# An antibody Fv against UPF0102 protein CEN92_482

Target, the bacterial UPF0102 protein CEN92_482: MTKRRKKLGSEAERIAARYLASQGLKILERNHRNKIGELDIIAKDGDIFIIVEVKAKTGTGAGSPEEMVNYYKQKKLINTAKAYFMLQGIENPDWRIDVVAVDFDIFGDHKINWLKNAVEDF

Starting Fv: VH: QVQLQESGPGLVKPSETLSLTCAVSGHSISSDAYYGWIRQPPGRGLEWIGSIYDEEITFTNPSLKSRATISVDTSKNQFSLKLNSVTAADTAVYYCAREETGGYGYDYWGQGTLVTVSS VL: DIQLTQSPSFLSASVGDRVTIICRASQGIYSLLAWYQQKPGKAPKLLIYAASKLESGVPSRFSGSGSGTEFTLTISSLQPEDFATYYCQQYSTNPKTFGQGTKVEIK

The predicted pose of the binder on its target:
Amino acid sequence: MTKRRKKLGSEAERIAARYLASQGLKILERNHRNKIGELDIIAKDGDIFIIVEVKAKTGTGAGSPEEMVNYYKQKKLINTAKAYFMLQGIENPDWRIDVVAVDFDIFGDHKINWLKNAVEDF
Amino acid sequence: QVQLQESGPGLVKPSETLSLTCAVSGHSISSDAYYGWIRQPPGRGLEWIGSIYDEEITFTNPSLKSRATISVDTSKNQFSLKLNSVTAADTAVYYCAREETGGYGYDYWGQGTLVTVSS
Amino acid sequence: DIQLTQSPSFLSASVGDRVTIICRASQGIYSLLAWYQQKPGKAPKLLIYAASKLESGVPSRFSGSGSGTEFTLTISSLQPEDFATYYCQQYSTNPKTFGQGTKVEIK
């Protein structure tokens, strides 16, 4: 990952977490790692756990944020989330996976697109 | 090692504003954590006042929201509580505390400071 | 708001006894519950988080269990230094709320 892309990714995650918190979600954990994979943001909306994948982009390049979550990434996200719940002792959670896309313009401003239930368990 | 310390006046007159500051050392207040205020009236249980996430996003107890304001001074690594229009019912020991994200509860507490609301 | 009710509110026990404190939530909170110990004149000290995970530096005689709406703090062999008031606290949903406390006296 290039220096600029790494900086954009870290900034996008902070922006996403702040945005989700401002919308009333409780941020439970960021950058969770387990033996299966990584989760960018783990949050809670009332009784529902929200696993959030954060995508950072500049400009209106090819592909939408939704298209950046391919089949293999989706399966990995689902399995990583299930491992998280197992590790926490959380039984039968109500949960979903959302995508938060942070699109930076050339002036350093950003737009946020929150795509609820963007990944479904197969 | 993280340390939190409350400071502010121990005596406040009714109808005035209670103002407290929590100094944080050993950890940046800009980190991914919740910094909160909890109070305990003498001989009674604990009441959550509110918290601030990542410098800017505040949450307050609905019972106090109109009176309570939490703010941050990142240059001093401090956060503060203002509670407007106090009454004798606001007499309590006030604690500041840190909740690390990841579901850990409040793992660091200040020593507490008694604030008495009295004429 | 999620109400937490502790039982008993008060207990008296001898050194070496097994002590059990129950916390019940008015609605499901998964495992997002912490236990605190508070000694007179001191700030609360975190003992247990995530219902069952022991905070670093806490003696292994303390344990927690439960999920959903019922939770238990257990002291397997009560020591003289364990006299204190114990609080449960949920961090599942704002506003954060505490149980009313359980005062443990050592006899």
């Amino acid at each position: 990952m290039t220096k600029r892309r790494k900086k954009l990714g870290s900034e996008a995650e902070r922006i996403a977490a702040r945005y989700l918190a401002s919308q009333g979600l409780k941020i439970l954990e960021r950058n969770h790692r387990n033996k299966i994979g990584e989760l960018d943001i783990i949050a809670k909306d009332g009784d529902i756990f929200i696993i959030v994948e954060v995508k950072a982009k500049t400009g209106t390049g090819a592909g939408s944020p939704e298209e950046m979550v391919n089949y293999y990434k989706q399966k990995k996200l689902i399995n990583t989330a299930k491992a998280y719940f197992m590790l926490q002792g959380i039984e039968n959670p109500d949960w979903r996976i959302d995508v938060v896309a942070v699109d930076f313009d050339i002036f350093g401003d950003h737009k946020i697109n929150w795509l609820k239930n963007a990944v479904e368990d197969f | 090692q993280v340390q939190l310390q409350e400071s502010g006046p121990g005596l406040v007159k009714p109808s005035e504003t209670l103002s407290l500051t929590c100094a944080v050392s050993g950890h940046s207040i800009s980190s991914d954590a919740y910094y909160g205020w909890i109070r305990q009236p003498p001989g009674r249980g604990l009441e959550w006042i509110g918290s601030i996430y990542d410098e800017e996003i505040t949450f307050t107890n609905p019972s106090l929201k109109s009176r309570a304001t939490i703010s941050v001074d990142t240059s001093k690594n401090q956060f503060s509580l203002k509670l407007n229009s106090v009454t004798a019912a606001d007499t309590a020991v006030y604690y500041c505390a840190r909740e690390e994200t990841g579901g850990y509860g409040y793992d660091y507490w200040g020593q507490g400071t008694l604030v008495t609301v009295s004429s | 708001d999620i109400q937490l009710t502790q039982s008993p509110s008060f207990l008296s026990a001898s050194v070496g006894d097994r002590v059990t404190i129950i916390c019940r939530a008015s609605q499901g909170i998964y495992s997002l519950l912490a236990w605190y110990q508070q000694k007179p004149g001191k700030a609360p000290k975190l003992l247990i988080y995530a219902a069952s995970k022991l905070e670093s530096g806490v003696p292994s005689r303390f344990s927690g269990s439960g999920s959903g709406t019922e939770f238990t703090l257990t002291i397997s062999s009560l020591q003289p230094e364990d006299f204190a008031t114990y609080y449960c606290q949920q961090y599942s949903t704002n506003p954060k709320t505490f149980g009313q406390g359980t005062k443990v006296e050592i006899k």

Numbering is sequential along each chain, and binder residues are marked VH or VL. Nothing here is measured: all structures and outcomes are computed predictions.

The site has three parts. A target helix presents Arg14 and Arg18, beside the small Ala17, Ala21 and Ser22, to CDR-H2. A central strand, target Lys26 to Arg30, meets CDR-H1 and CDR-H3. The light chain covers target Lys44, Phe49 and the stretch from Leu87 to Pro93.

## The rim and the helix face

The first variant carries VL Lys53Arg, replacing a lysine that hydrogen-bonds to the backbone of target Leu87. With the starting design as the baseline, the mutation lowers predicted affinity. The arginine cannot be placed reliably. Since the charge is unchanged, size or hydrogen-bond geometry may matter.

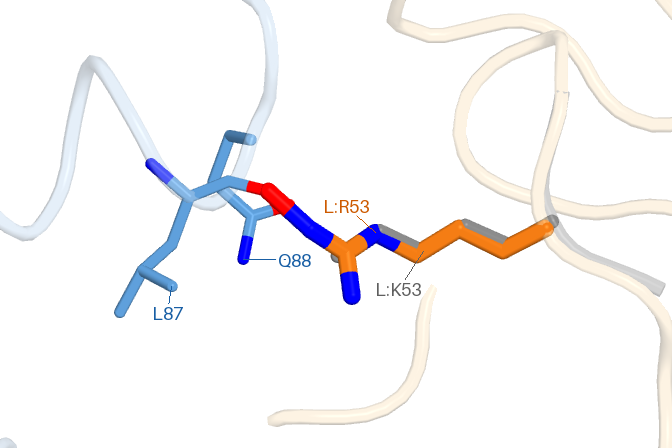
VL Lys53Arg beside target Leu87 and Gln88, with the old side chain gray, the new one orange and target residues blue. Throughout, dashed lines are the polar contacts of just the one model drawn; the discussion ignores those that don't recur across predictions.

VH Ile57Trp enlarges a side chain resting on target Ala21 and Ser22. It yields a binder predicted to grip less firmly than the starting design. Its binding mode is uncertain, but an indole may be too bulky this close to the helix.

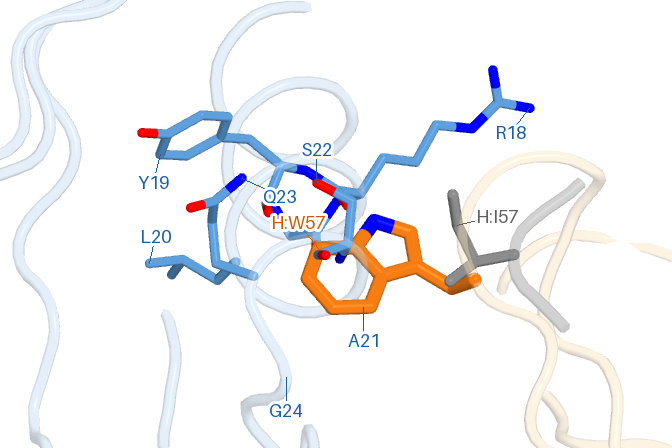
VH Ile57Trp, overlaid on the earlier pose, with target Ala17 through Gly24.

VH Asp32Ser removes an aspartate that lies against target Arg30 and forms a salt bridge with it. The computed verdict is an improved binder, which becomes the current lead. Serine only grazes the arginine. The salt bridge may not have repaid the cost of stripping water from the carboxylate.

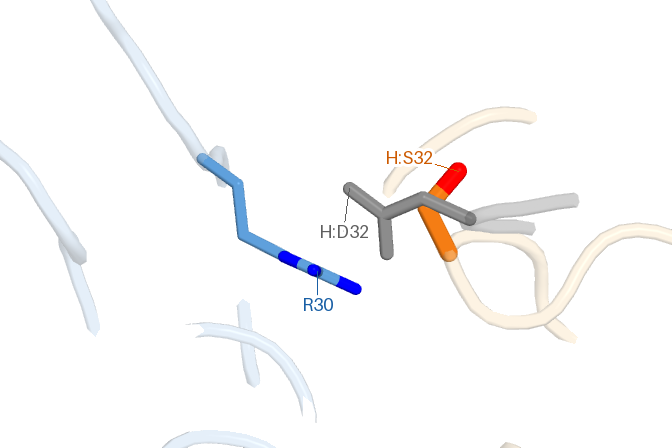
VH Asp32Ser beside target Arg30.

VH Tyr53Asp and VH Ile57Ala come together. The tyrosine covers target Ala17, Ala21 and Ile27, and the isoleucine meets target Ala21 and Ser22. Predicted affinity comes out far behind the current lead, with no dependable pose. Lost nonpolar packing is a likely cause, though neither mutation can be singled out.

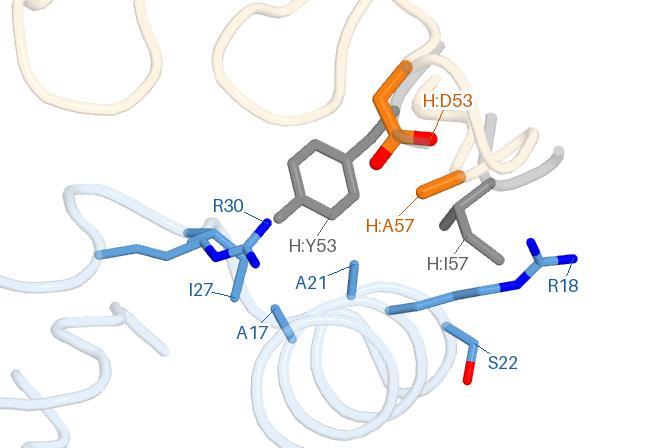
VH Tyr53Asp and Ile57Ala, overlaid on the earlier pose, with target Ala17, Arg18, Ala21, Ser22, Ile27 and Arg30.

## Loop positions at the margins

VH Ser30Asp adds charge at a position with no persistent target contact. Modelled engagement is greatly reduced relative to the current lead. The complex is poorly defined, and direct contacts do not explain the loss.

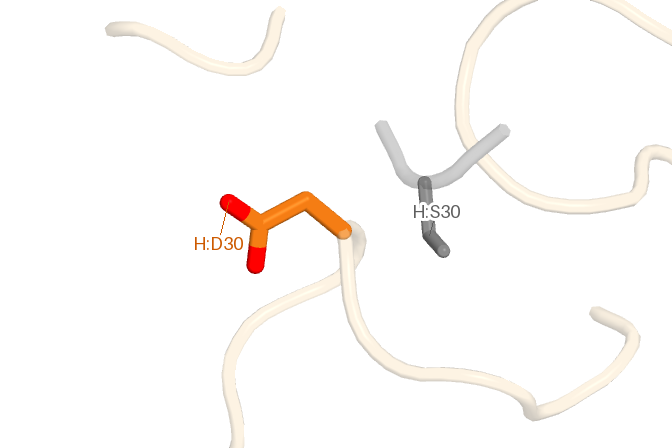
VH Ser30Asp, with no target residue near enough to draw.

VH Phe59Pro and VH Gly103Arg alter two glancing contacts, the first with target Ala21 and Leu25, the second with target Leu28. The pair sharply lowers predicted affinity and leaves the new contacts unresolved. Proline could distort the backbone, or arginine could crowd the target strand.

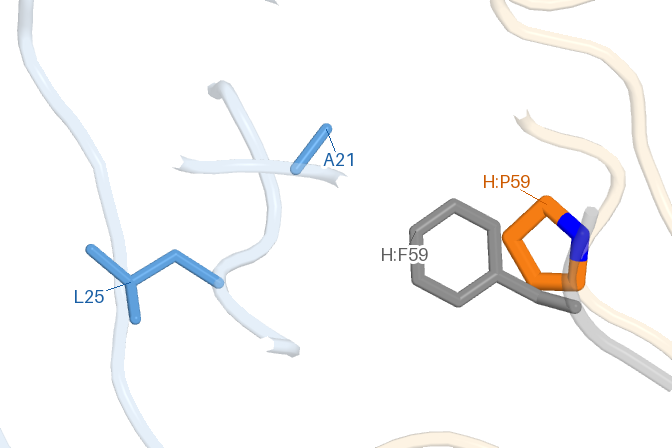
VH Phe59Pro beside target Ala21 and Leu25.

VL Ser31Asn replaces a serine that hydrogen-bonds to the backbone of target Gly89. The variant is expected to grip about as firmly as the current lead and is not carried forward. Asparagine bonds instead to the backbone of target Gln88 and leans on target Ile90, while VH Asp54 loses its backbone hydrogen bond to target Arg18. The gains and losses may cancel.

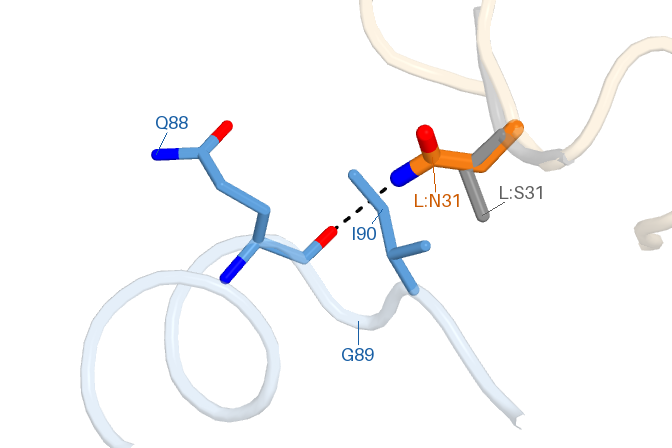
VL Ser31Asn beside target Gln88, Gly89 and Ile90.

VH Glu100Gly removes a side chain that makes no lasting contact with the target. The predicted verdict is a severely impaired binder with no settled orientation. Glycine may loosen CDR-H3, whose neighbouring residues engage the central strand.

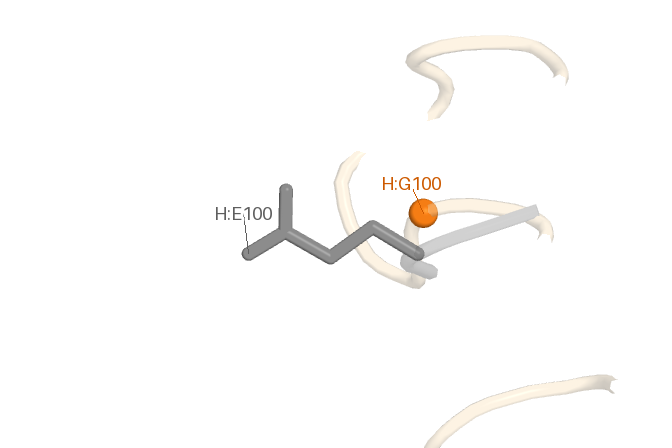
VH Glu100Gly, with no target residue near enough to draw.

## The charged contacts and their neighbours

VH Asp54Arg is paired with VH Gly102Asp. The aspartate at VH 54 forms salt bridges with target Arg14 and Arg18, and the glycine backbone hydrogen-bonds to target Lys26. Computed affinity falls far behind the current lead, and neither new residue can be located with confidence. Repulsion among arginines and crowding at the strand are both plausible.

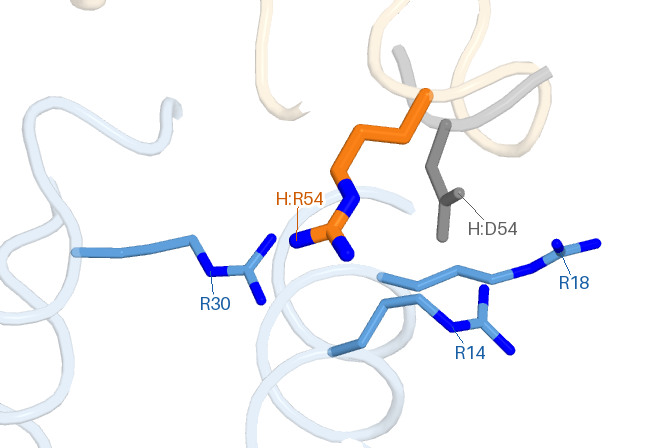
VH Asp54Arg, overlaid on the earlier pose, with target Arg14, Arg18 and Arg30.

The next variant combines VH Ser32Asp with VL Tyr91Leu. The serine brushes target Arg30, and the tyrosine backbone hydrogen-bonds to target Lys26. Predicted engagement is much reduced, with no reliable arrangement. Restoring the aspartate undoes an earlier gain and probably contributes, but the leucine's share is unknown.

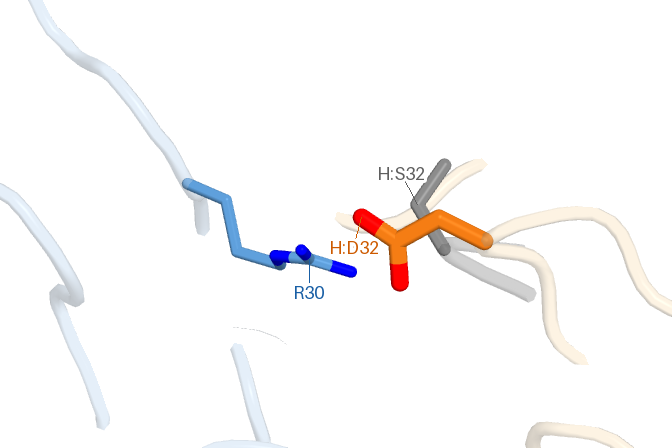
VH Ser32Asp beside target Arg30.

VH Ile57Val trims the side chain against target Ala21 and Ser22, while VH Glu99Ala removes a salt bridge to target Lys26. Together they lower predicted affinity steeply and leave the pose uncertain. The lost salt bridge is a tempting explanation, but a double mutation cannot establish it.

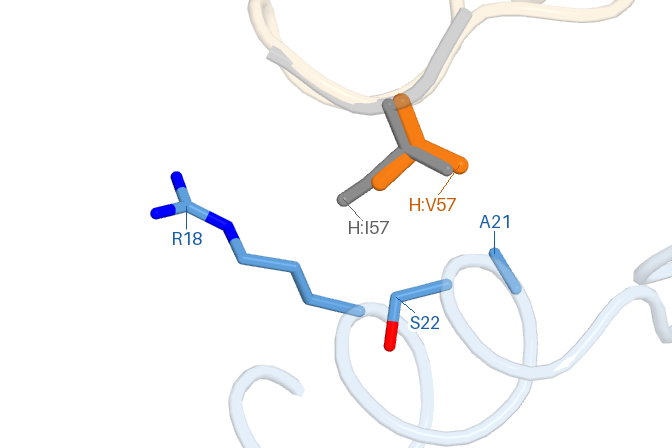
VH Ile57Val beside target Arg18, Ala21 and Ser22.

VH Ile57Val is then made alone, at the same contact with target Ala21 and Ser22. This binder is predicted to grip far less firmly than the current lead, again without a clear pose. Losing one carbon suffices in this background, so the preceding result cannot be pinned on VH Glu99Ala.

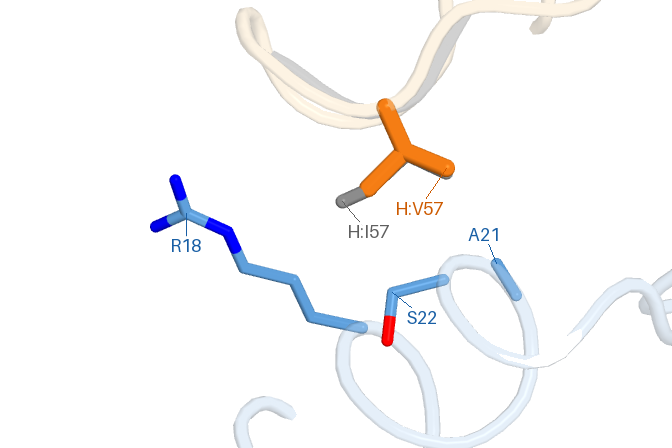
VH Ile57Val with target Arg18, Ala21 and Ser22.

VH Tyr104Phe takes the hydroxyl from a residue that only skims target Glu29. The computed verdict is a greatly impaired binder. No trustworthy complex emerges, and so faint a contact does not account for the loss.

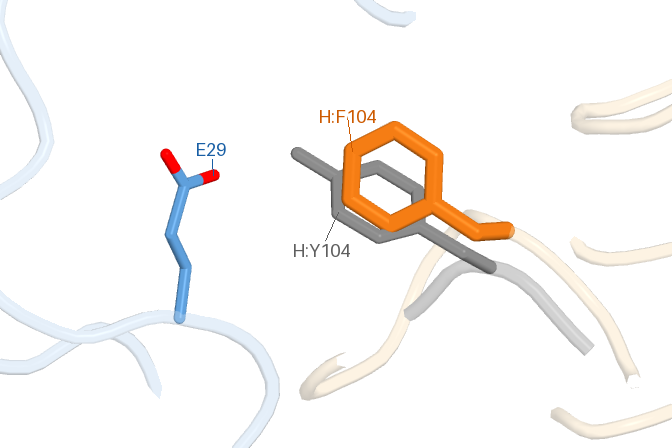
VH Tyr104Phe beside target Glu29.

VL Lys96Glu reverses a positive charge lying close to target Lys26. Predicted affinity comes out far behind the current lead, and the glutamate's position is undetermined. Target Lys26 already pairs with VH Glu99, so a second acid might upset the local charge balance.

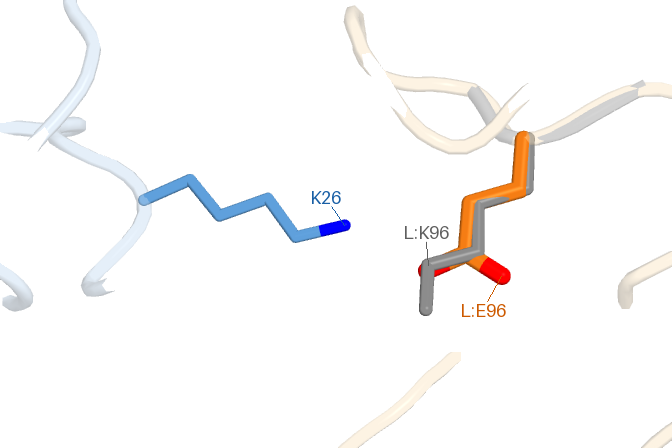
VL Lys96Glu, overlaid on the earlier pose, with target Lys26.

## Across the VH and VL surfaces

VH Ile57Val now accompanies VH Tyr104Lys, changing the packing against target Ala21 and Ser22 and the faint contact with target Glu29. Modelled engagement is improved, and the pair becomes the current lead. Valine keeps both helix contacts, while lysine finds no steady target partner. Two hydrogen bonds disappear: VH Asp54 backbone to target Arg18, and VL Lys53 to the target Leu87 backbone. Because valine alone fares badly, the lysine makes the difference in this pairing, although the contacts do not show how.

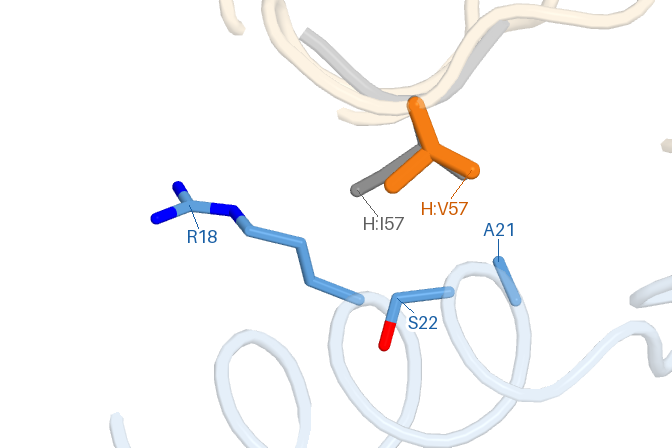
VH Ile57Val near target Arg18, Ala21 and Ser22.

VH Asp54Trp comes with VL Tyr30Lys. The aspartate pairs with target Arg14 and Arg18, and the tyrosine nestles among target Lys44, Asp47, Phe49, Ile90 and Pro93. Against the current lead, the mutations greatly lower predicted affinity, leaving no well-defined interface. Lost salt bridges, lost aromatic packing or both may be responsible.

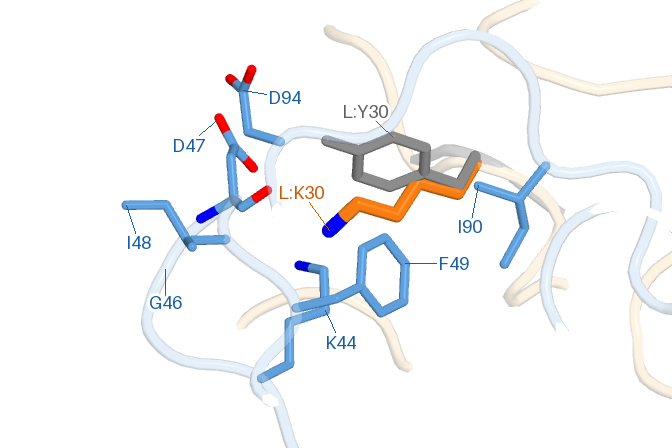
VL Tyr30Lys, overlaid on the earlier pose, with target residues including Lys44, Asp47, Phe49 and Ile90.

VL Pro95Leu replaces a CDR-L3 proline that has no regular target contact. It yields a binder predicted to grip far more firmly, which becomes the current lead. Leucine makes no steady contact either, but neighbouring VL Asn94 gains hydrogen bonds to the backbone of target Gly24 and Leu25, and VL Lys53 regains its bond to target Leu87. Removing the proline ring probably frees the loop to position the asparagine.

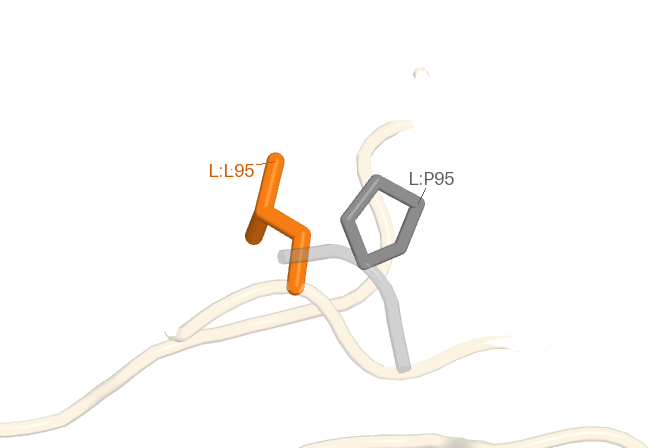
VL Pro95Leu, with no target residue near enough to draw.

## The whole interface

The best design carries VH Asp32Ser, VH Ile57Val, VH Tyr104Lys and VL Pro95Leu. It is predicted to bind far better than the starting Fv, and its interface is modelled with confidence.

Final Fv: VH: QVQLQESGPGLVKPSETLSLTCAVSGHSISSSAYYGWIRQPPGRGLEWIGSIYDEEVTFTNPSLKSRATISVDTSKNQFSLKLNSVTAADTAVYYCAREETGGKGYDYWGQGTLVTVSS VL: DIQLTQSPSFLSASVGDRVTIICRASQGIYSLLAWYQQKPGKAPKLLIYAASKLESGVPSRFSGSGSGTEFTLTISSLQPEDFATYYCQQYSTNLKTFGQGTKVEIK

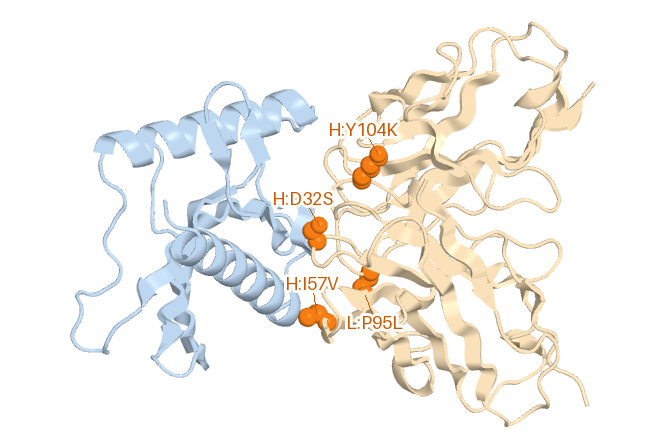
The final complex, with the target pale blue, the binder pale orange and side chains that differ from the start as orange spheres.

At the target helix, the predictions favor acids at VH 54 to 56 facing Arg14 and Arg18, with an aromatic at VH 53 over the alanines. VH 57 suits a branched aliphatic side chain: isoleucine, or valine when VH Lys104 accompanies it.

Along the central strand, the favored design bonds to the target backbone through VH Tyr34, Thr101, Gly102 and Gly103, and to the adjoining loop through VL Asn94, helped by leucine in place of proline at VL 95. VH Glu99 pairs with target Lys26, whereas serine is preferred to aspartate at VH 32, opposite target Arg30. VL Tyr30 fills the patch around target Phe49 and Ile90, and VL Ser92 hydrogen-bonds to target Lys44. Several of these roles rest on modelled contacts or paired mutations only.

The predictions disfavor tryptophan at VH 57, arginine at VL 53, acids at VH 30 or VL 96, glycine at VH 100 and phenylalanine at VH 104. Overall, they favor acids against the helix arginines, aromatics on the nonpolar patches and loops able to reach the target's exposed backbone.